Fitting a nanobody to the cyclin-dependent kinases regulatory subunit

A glutamate stands in a histidine-rich loop of the cyclin-dependent kinases regulatory subunit, beside strands that carry tyrosines, aspartates and aliphatic side chains. This surface is the target for a 112-residue nanobody. Every structure and outcome described here is computed, and none comes from measurement.

Target sequence: MSHKQIYYSDKYDDKEFEYRHVMLPKDIAKLVPKTHLMSESEWRNLGVQQSQGWVHYMIHEPEPHILLFRRPLPKKPKK

Starting nanobody: EVQLVESGGGLVQAGGSLRLSCVASGIISGNRMMAWYRQPPGNERDWVATILGGYLNYADSVKGRFTVSRDNAKNTLYLQMNSLEPEDTATYYCWDLIRLIWGQGTLVTVSS

In silico complex, binder last:
């Protein structure tokens, strides 16, 4: 019996971006395109549920079931 | 600034073992995704292994012989290499898959 649950990692940030990765079950992972980075609608159609602004920014070809996301951090307000 | 420094490479006889280390400044703690790659002489870099929290995955060519582990207190990623073969000869790199940065590499030479 396989689990159909998508795994969402903790977030990590640097000065400009926060990052996370999402692991898909094998059945869903077969549907991931290998030729282009997914748009928001594409990865939402796979069942990925996360807030707005996340960008699929890199394909890790040896492990296509692992989706790599980043989004910009909010800028600090000027005084 | 993030830095990755590999060490532990050297010359070893076939059938032997080595443990490689990758020390990072503040980026490999917790559930961060890291990988080992290797570049055989005159060839492209090949994926070796990935670690992410409790998830571990290995290239078929190293399964059962290599083990990745992490020591969060020391901010260090390890690659334990057993039953080494001449085909394992390469420069080994750790790779931060989130920030897309490499270390400088450590050379492993396996003699027959």

Residues are numbered sequentially along each chain, not by an antibody convention. At the outset, the binder's CDR2 surrounds that glutamate, Glu63, with hydrogen bonds from Thr50, Tyr55 and Asn57, while CDR3 lies against target Tyr19, Tyr57, Met58 and His60. Each design introduces substitutions into the best binder so far, the incumbent, and is compared with it.

The first design changes Ile27 to Leu in CDR1, and predicted affinity is essentially unchanged. Neither isomer keeps in touch with the target. Some CDR3 contacts shift without net effect, and the starting nanobody remains the incumbent.

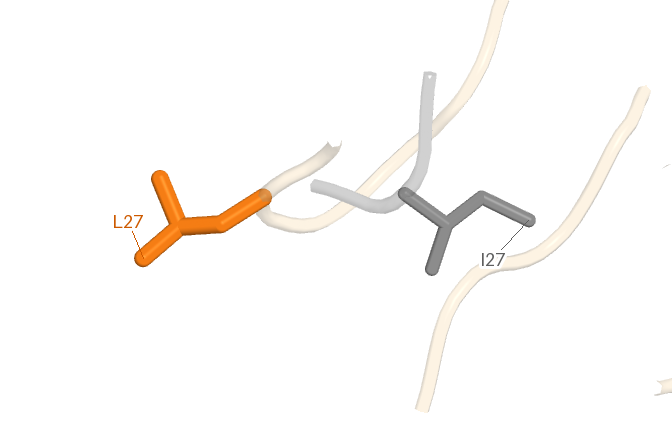
Ile27 to Leu, with the old binder laid onto the new pose, the old side chain gray and the new orange; target residues, blue in close-ups, are too distant to appear. These views use one predicted model apiece and draw its polar contacts as dashes; the text counts only contacts that most of the models share.

Changing Arg32 to Tyr and Leu97 to Thr is computed to be neutral. Tyrosine rests on target Tyr12 as arginine did. Threonine gives up leucine's contact with target His60 but keeps the hydrogen bond to Tyr57, which is made through the backbone. Neither substitution is kept.

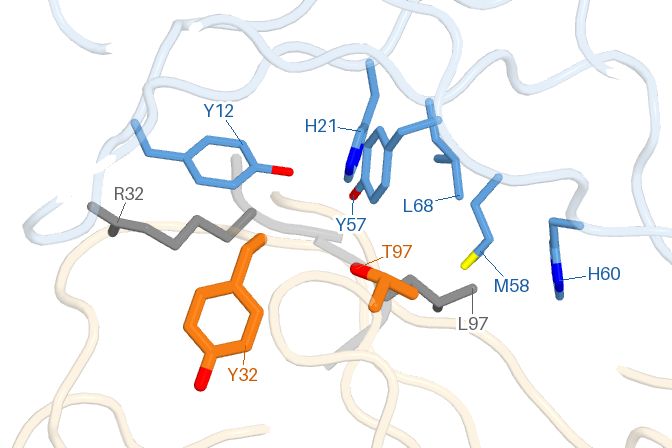
Arg32 to Tyr and Leu97 to Thr, with target Tyr12, Tyr57, Met58 and His60.

Thr50 to Arg, in CDR2, is disfavored by the calculation. Threonine lies against target Glu63 and hydrogen bonds to it, whereas the arginine variant cannot be placed reliably and is dropped. Pairing a positive charge with glutamate looks attractive, but the long side chain probably does not fit where a short one already reaches.

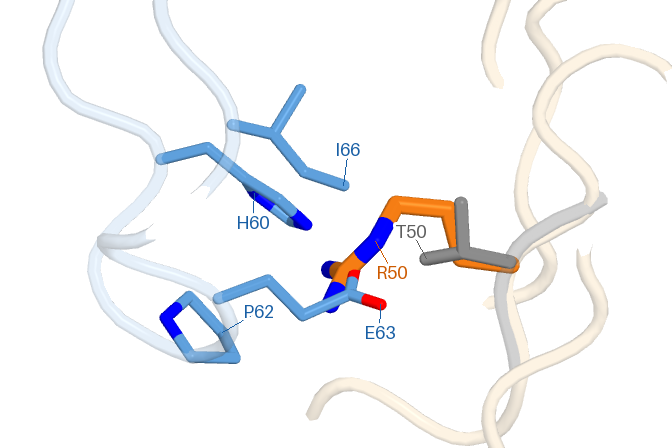
Thr50 to Arg, laid onto the earlier design's pose beside target His60, Pro62, Glu63 and Ile66.

With Asn31 to Gln and Arg99 to Ile, predicted affinity holds level. Asn31 only grazes target His21, and Arg99 only skims Asp13 and Asp14. Glutamine gains a backbone hydrogen bond to target Tyr12, and isoleucine meets Tyr19, yet these additions bring no net advantage. The incumbent stands.

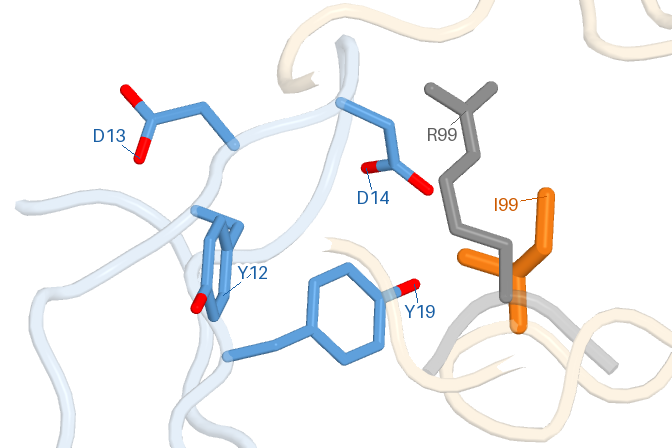
Arg99 to Ile, with target Tyr12, Asp13, Asp14 and Tyr19.

In CDR3, Leu97 to Phe together with Ile98 to Val is predicted to boost binding. Phenylalanine preserves the backbone bond to target Tyr57 and extends leucine's contact with His60 to Met58 and Leu68. Valine loses isoleucine's backbone bond to Tyr57 but touches Tyr12 as well as Tyr19, and binder Trp47 now meets His60. The broad ring plausibly covers this largely nonpolar patch more fully, although the two effects cannot be separated. Both substitutions enter the incumbent.

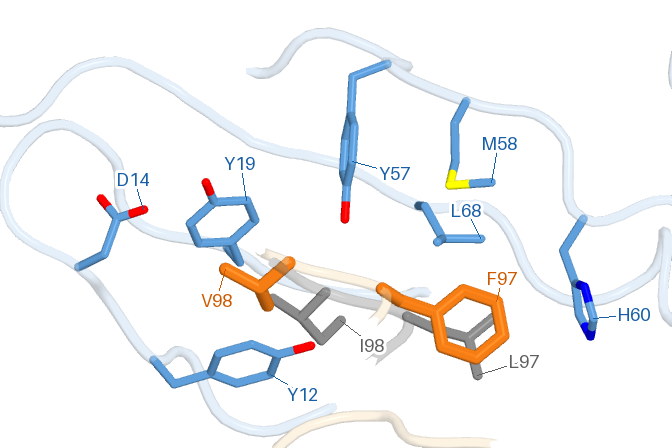
Leu97 to Phe and Ile98 to Val, with target Tyr12, Tyr19, Tyr57, Met58, His60 and Leu68.

When Tyr55 to Leu is combined with Phe97 to Lys, predicted affinity falls sharply. In the incumbent, Tyr55 lies on target Met23 and Ile66 and hydrogen bonds to Glu63 and His65, while Phe97 covers Met58, His60 and Leu68. The variant has no dependable bound arrangement and is discarded. Leucine lacks the ring and hydroxyl, and lysine brings charge to a greasy patch; either or both may be responsible.

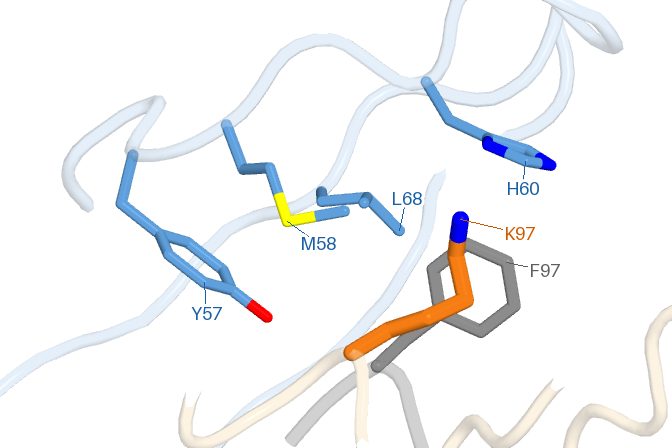
Phe97 to Lys, with target Tyr57, Met58, His60 and Leu68.

A design carrying Leu52 to Arg and Val98 to Met is predicted to bind worse. Arginine keeps leucine's contact with target His21 and adds a hydrogen bond. Methionine retains Tyr12 and Tyr19, adding contact with Asp13 and a backbone bond to Tyr19, and binder Arg99 gains a salt bridge to Asp14. However, binder Arg32 leaves Tyr12 and Met33 leaves His60. The longer side chains may displace CDR1, so new bonds need not mean a better fit. Neither is retained.

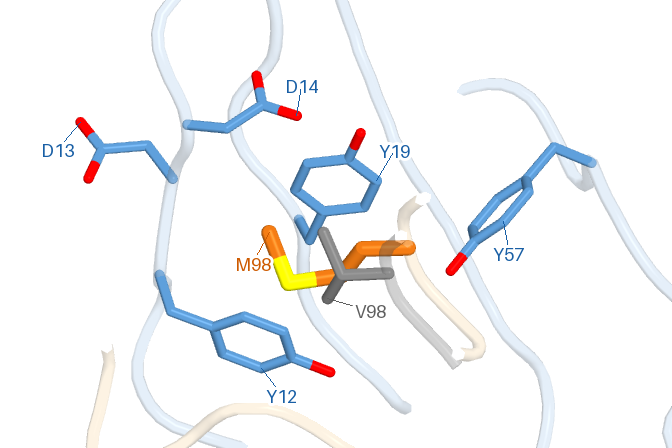
Val98 to Met, with target Tyr12, Asp13, Asp14 and Tyr19.

Met33 to Ala, in CDR1, is favored by the calculation. Methionine touches target His21, His60, Ile66 and Leu68 and makes a backbone bond to Tyr12; alanine merely brushes Tyr12. Those losses do not explain the gain. Binder Leu52 now reaches Ile66, however, which suggests that removing bulk lets neighboring residues settle. Ala33 is carried forward.

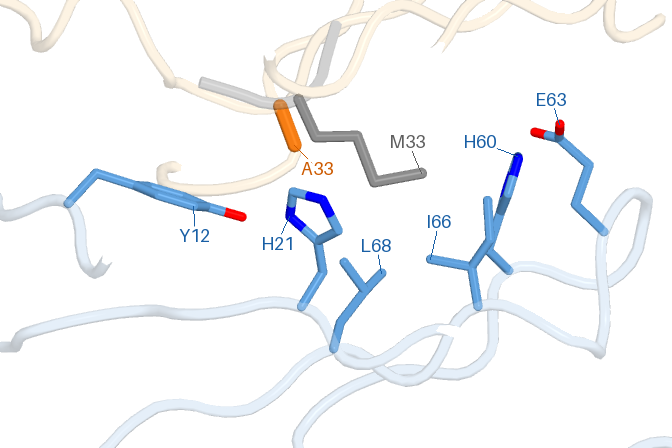
Met33 to Ala, with target Tyr12, His21, His60, Ile66 and Leu68.

Ala33 to Pro with Val98 to Ile makes little difference to predicted binding. Proline sits more firmly on target Tyr12, while isoleucine keeps Tyr12 and Tyr19 but lacks the Asp14 contact that valine makes in the incumbent. These compact alternatives appear tolerable together, but Ala33 and Val98 stay.

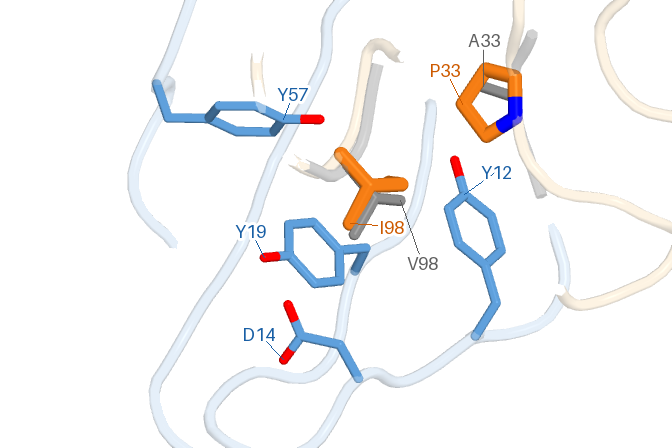
Ala33 to Pro and Val98 to Ile, with target Tyr12, Asp14, Tyr19 and Tyr57.

Thr50 to Ala is computed to be strongly unfavorable. In the incumbent, threonine hydrogen bonds to both His60 and Glu63 of the target. Alanine has no hydroxyl to offer, and no trustworthy complex emerges. Taken with the arginine result, this suggests that the position needs a side chain both small and polar, so Thr50 remains.

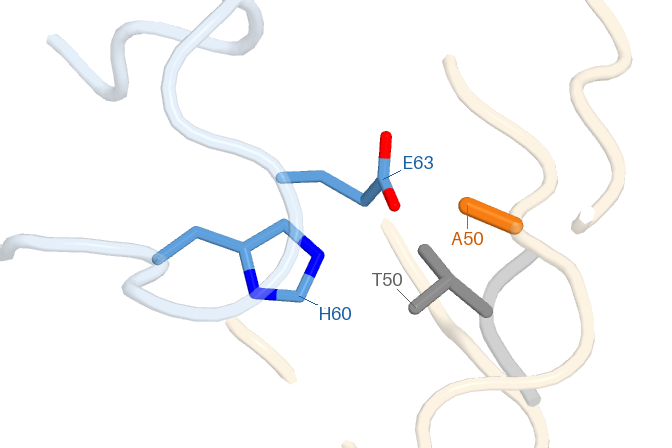
Thr50 to Ala, with target His60 and Glu63.

Next come Arg32 to Glu and Gly54 to Asp, and predicted affinity rises. Arg32 by now only skirts target Tyr12 and Asp13, whereas glutamate settles against Tyr12. Position 54 has no lasting target contact before or after, and binder Val98 slips away from Asp14. Closer packing on the tyrosine may help, but neither substitution is tested alone, and no salt bridge accounts for the benefit of the added acids. Both are adopted.

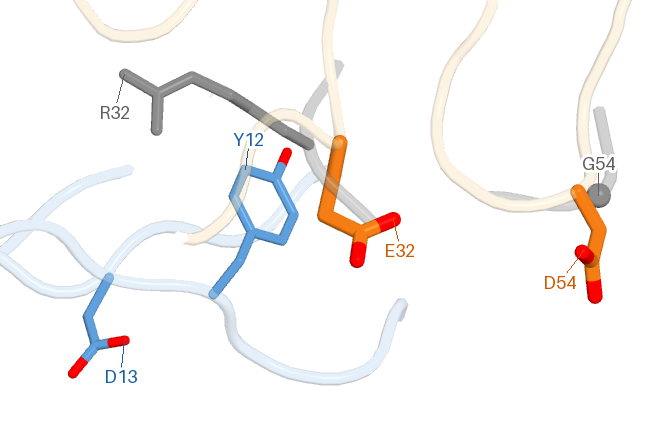
Arg32 to Glu and Gly54 to Asp, with target Tyr12 and Asp13.

Asn31 to Leu is computed to be favorable. Neither residue holds a contact with the target, but in CDR3, Val98 regains target Asp14 and Arg99 forms a salt bridge with it. The effect is presumably indirect, perhaps through the way CDR1 supports the neighboring loop. This design becomes the incumbent.

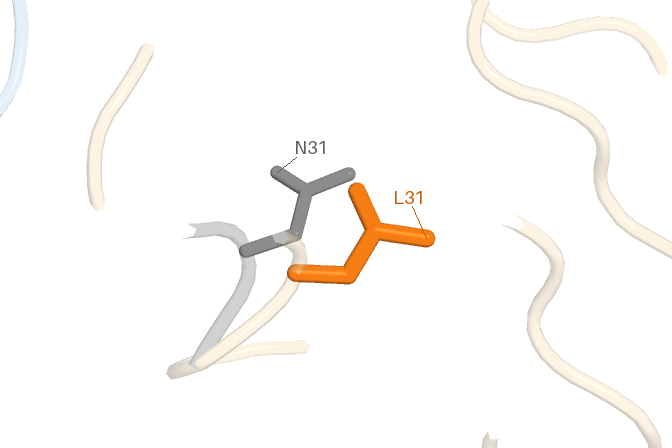
Asn31 to Leu, with no target residue near enough to be drawn.

Changing Tyr55 to Glu is predicted to diminish binding. Glutamate still touches target Met23, but loses the packing against Glu63 and Ile66 and the hydrogen bonds to Glu63 and His65. It offers less surface than a ring and probably also repels Glu63. Tyrosine is kept.

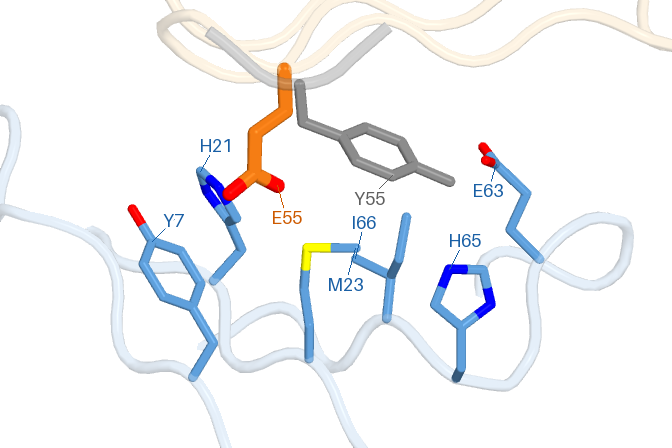
Tyr55 to Glu, with target Met23, Glu63, His65 and Ile66.

With Arg99 to Thr, predicted affinity falls. The short, neutral side chain no longer reaches the target, and the salt bridge to Asp14 disappears. So do the hydrogen bonds from binder Ser29 to the Asp13 backbone and from binder Tyr37 to His60, along with Val98's contact with Asp14. Isoleucine may have been tolerated here earlier because the bridge had not yet formed. Arg99 stays.

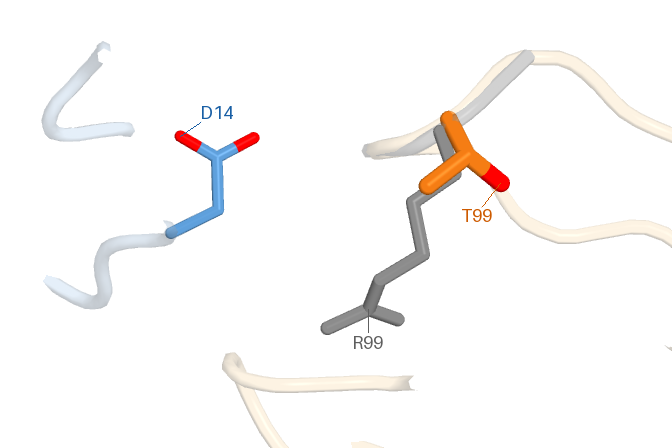
Arg99 to Thr, with target Asp14.

The calculation is indifferent to Tyr55 to Trp. Tryptophan forfeits tyrosine's contact with target Glu63 and its hydrogen bonds, but lies against Met23, His65 and Ile66. Set beside the glutamate result, this suggests that a larger aromatic face can compensate for the missing hydroxyl. The incumbent is unchanged.

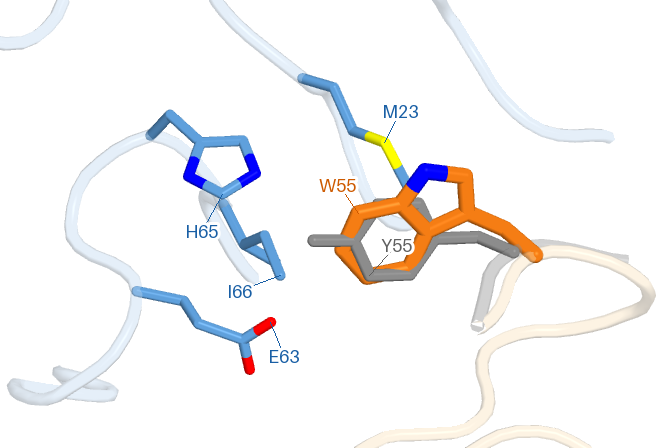
Tyr55 to Trp, with target Met23, Glu63, His65 and Ile66.

Phe97 to Met paired with Arg99 to Phe is disfavored by the calculation. Methionine keeps the same target partners as Phe97. Phe99 touches target Asp14 but cannot form a salt bridge, and binder Ser29, Ala33 and Tyr37 lose their links to Asp13, Tyr12 and His60, respectively. The resemblance to the Thr99 design points to the loss of arginine, though methionine may contribute. Both are rejected.

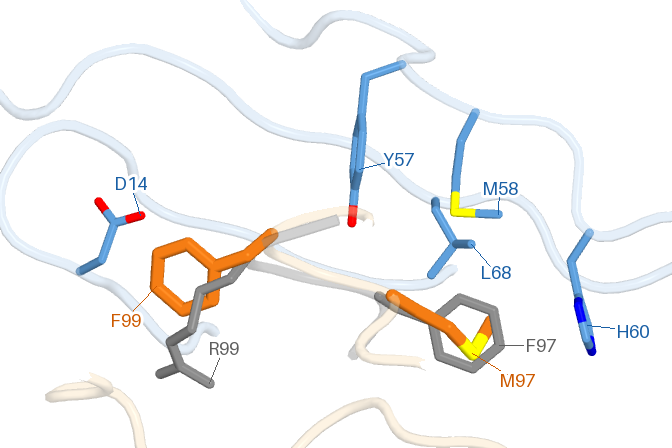
Phe97 to Met and Arg99 to Phe, with target Asp14, Tyr57, Met58, His60 and Leu68.

The best design overall therefore carries Asn31 to Leu, Arg32 to Glu, Met33 to Ala, Gly54 to Asp, Leu97 to Phe and Ile98 to Val. It is predicted to bind far better than the starting nanobody, and its interface is modelled with confidence.

Final nanobody: EVQLVESGGGLVQAGGSLRLSCVASGIISGLEAMAWYRQPPGNERDWVATILGDYLNYADSVKGRFTVSRDNAKNTLYLQMNSLEPEDTATYYCWDFVRLIWGQGTLVTVSS

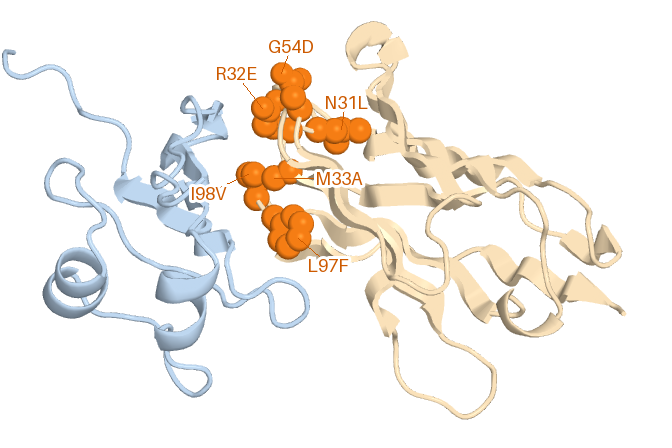
The final complex, with the target pale blue, the binder pale orange and the side chains that differ from the start as orange spheres.

Against this target, the predictions favor a binder that matches polar, nonpolar and acidic patches in turn. Target His60 and Glu63 call for a small hydrogen-bonding side chain at binder position 50, accompanied by Tyr37 and Asn57. Target Met23 and Ile66 suit an aromatic residue at 55, either tyrosine or tryptophan, with Leu52 alongside. Phe97 and Val98 are favored as a pair, the first over target Met58, His60 and Leu68 and the second against Tyr12 and Tyr19. Arginine is preferred at 99 once it can reach target Asp14. Around these anchors, the calculation favors a compact residue at 33, leucine at 31, and Glu32 together with Asp54.

The predictions argue against replacing Thr50 with a long charged or a small nonpolar residue, putting an acid at 55, restoring methionine at 33, or removing the charge from an engaged Arg99. They also disfavor Leu55 with Lys97, and Arg52 with Met98, even though the latter pair adds hydrogen bonds.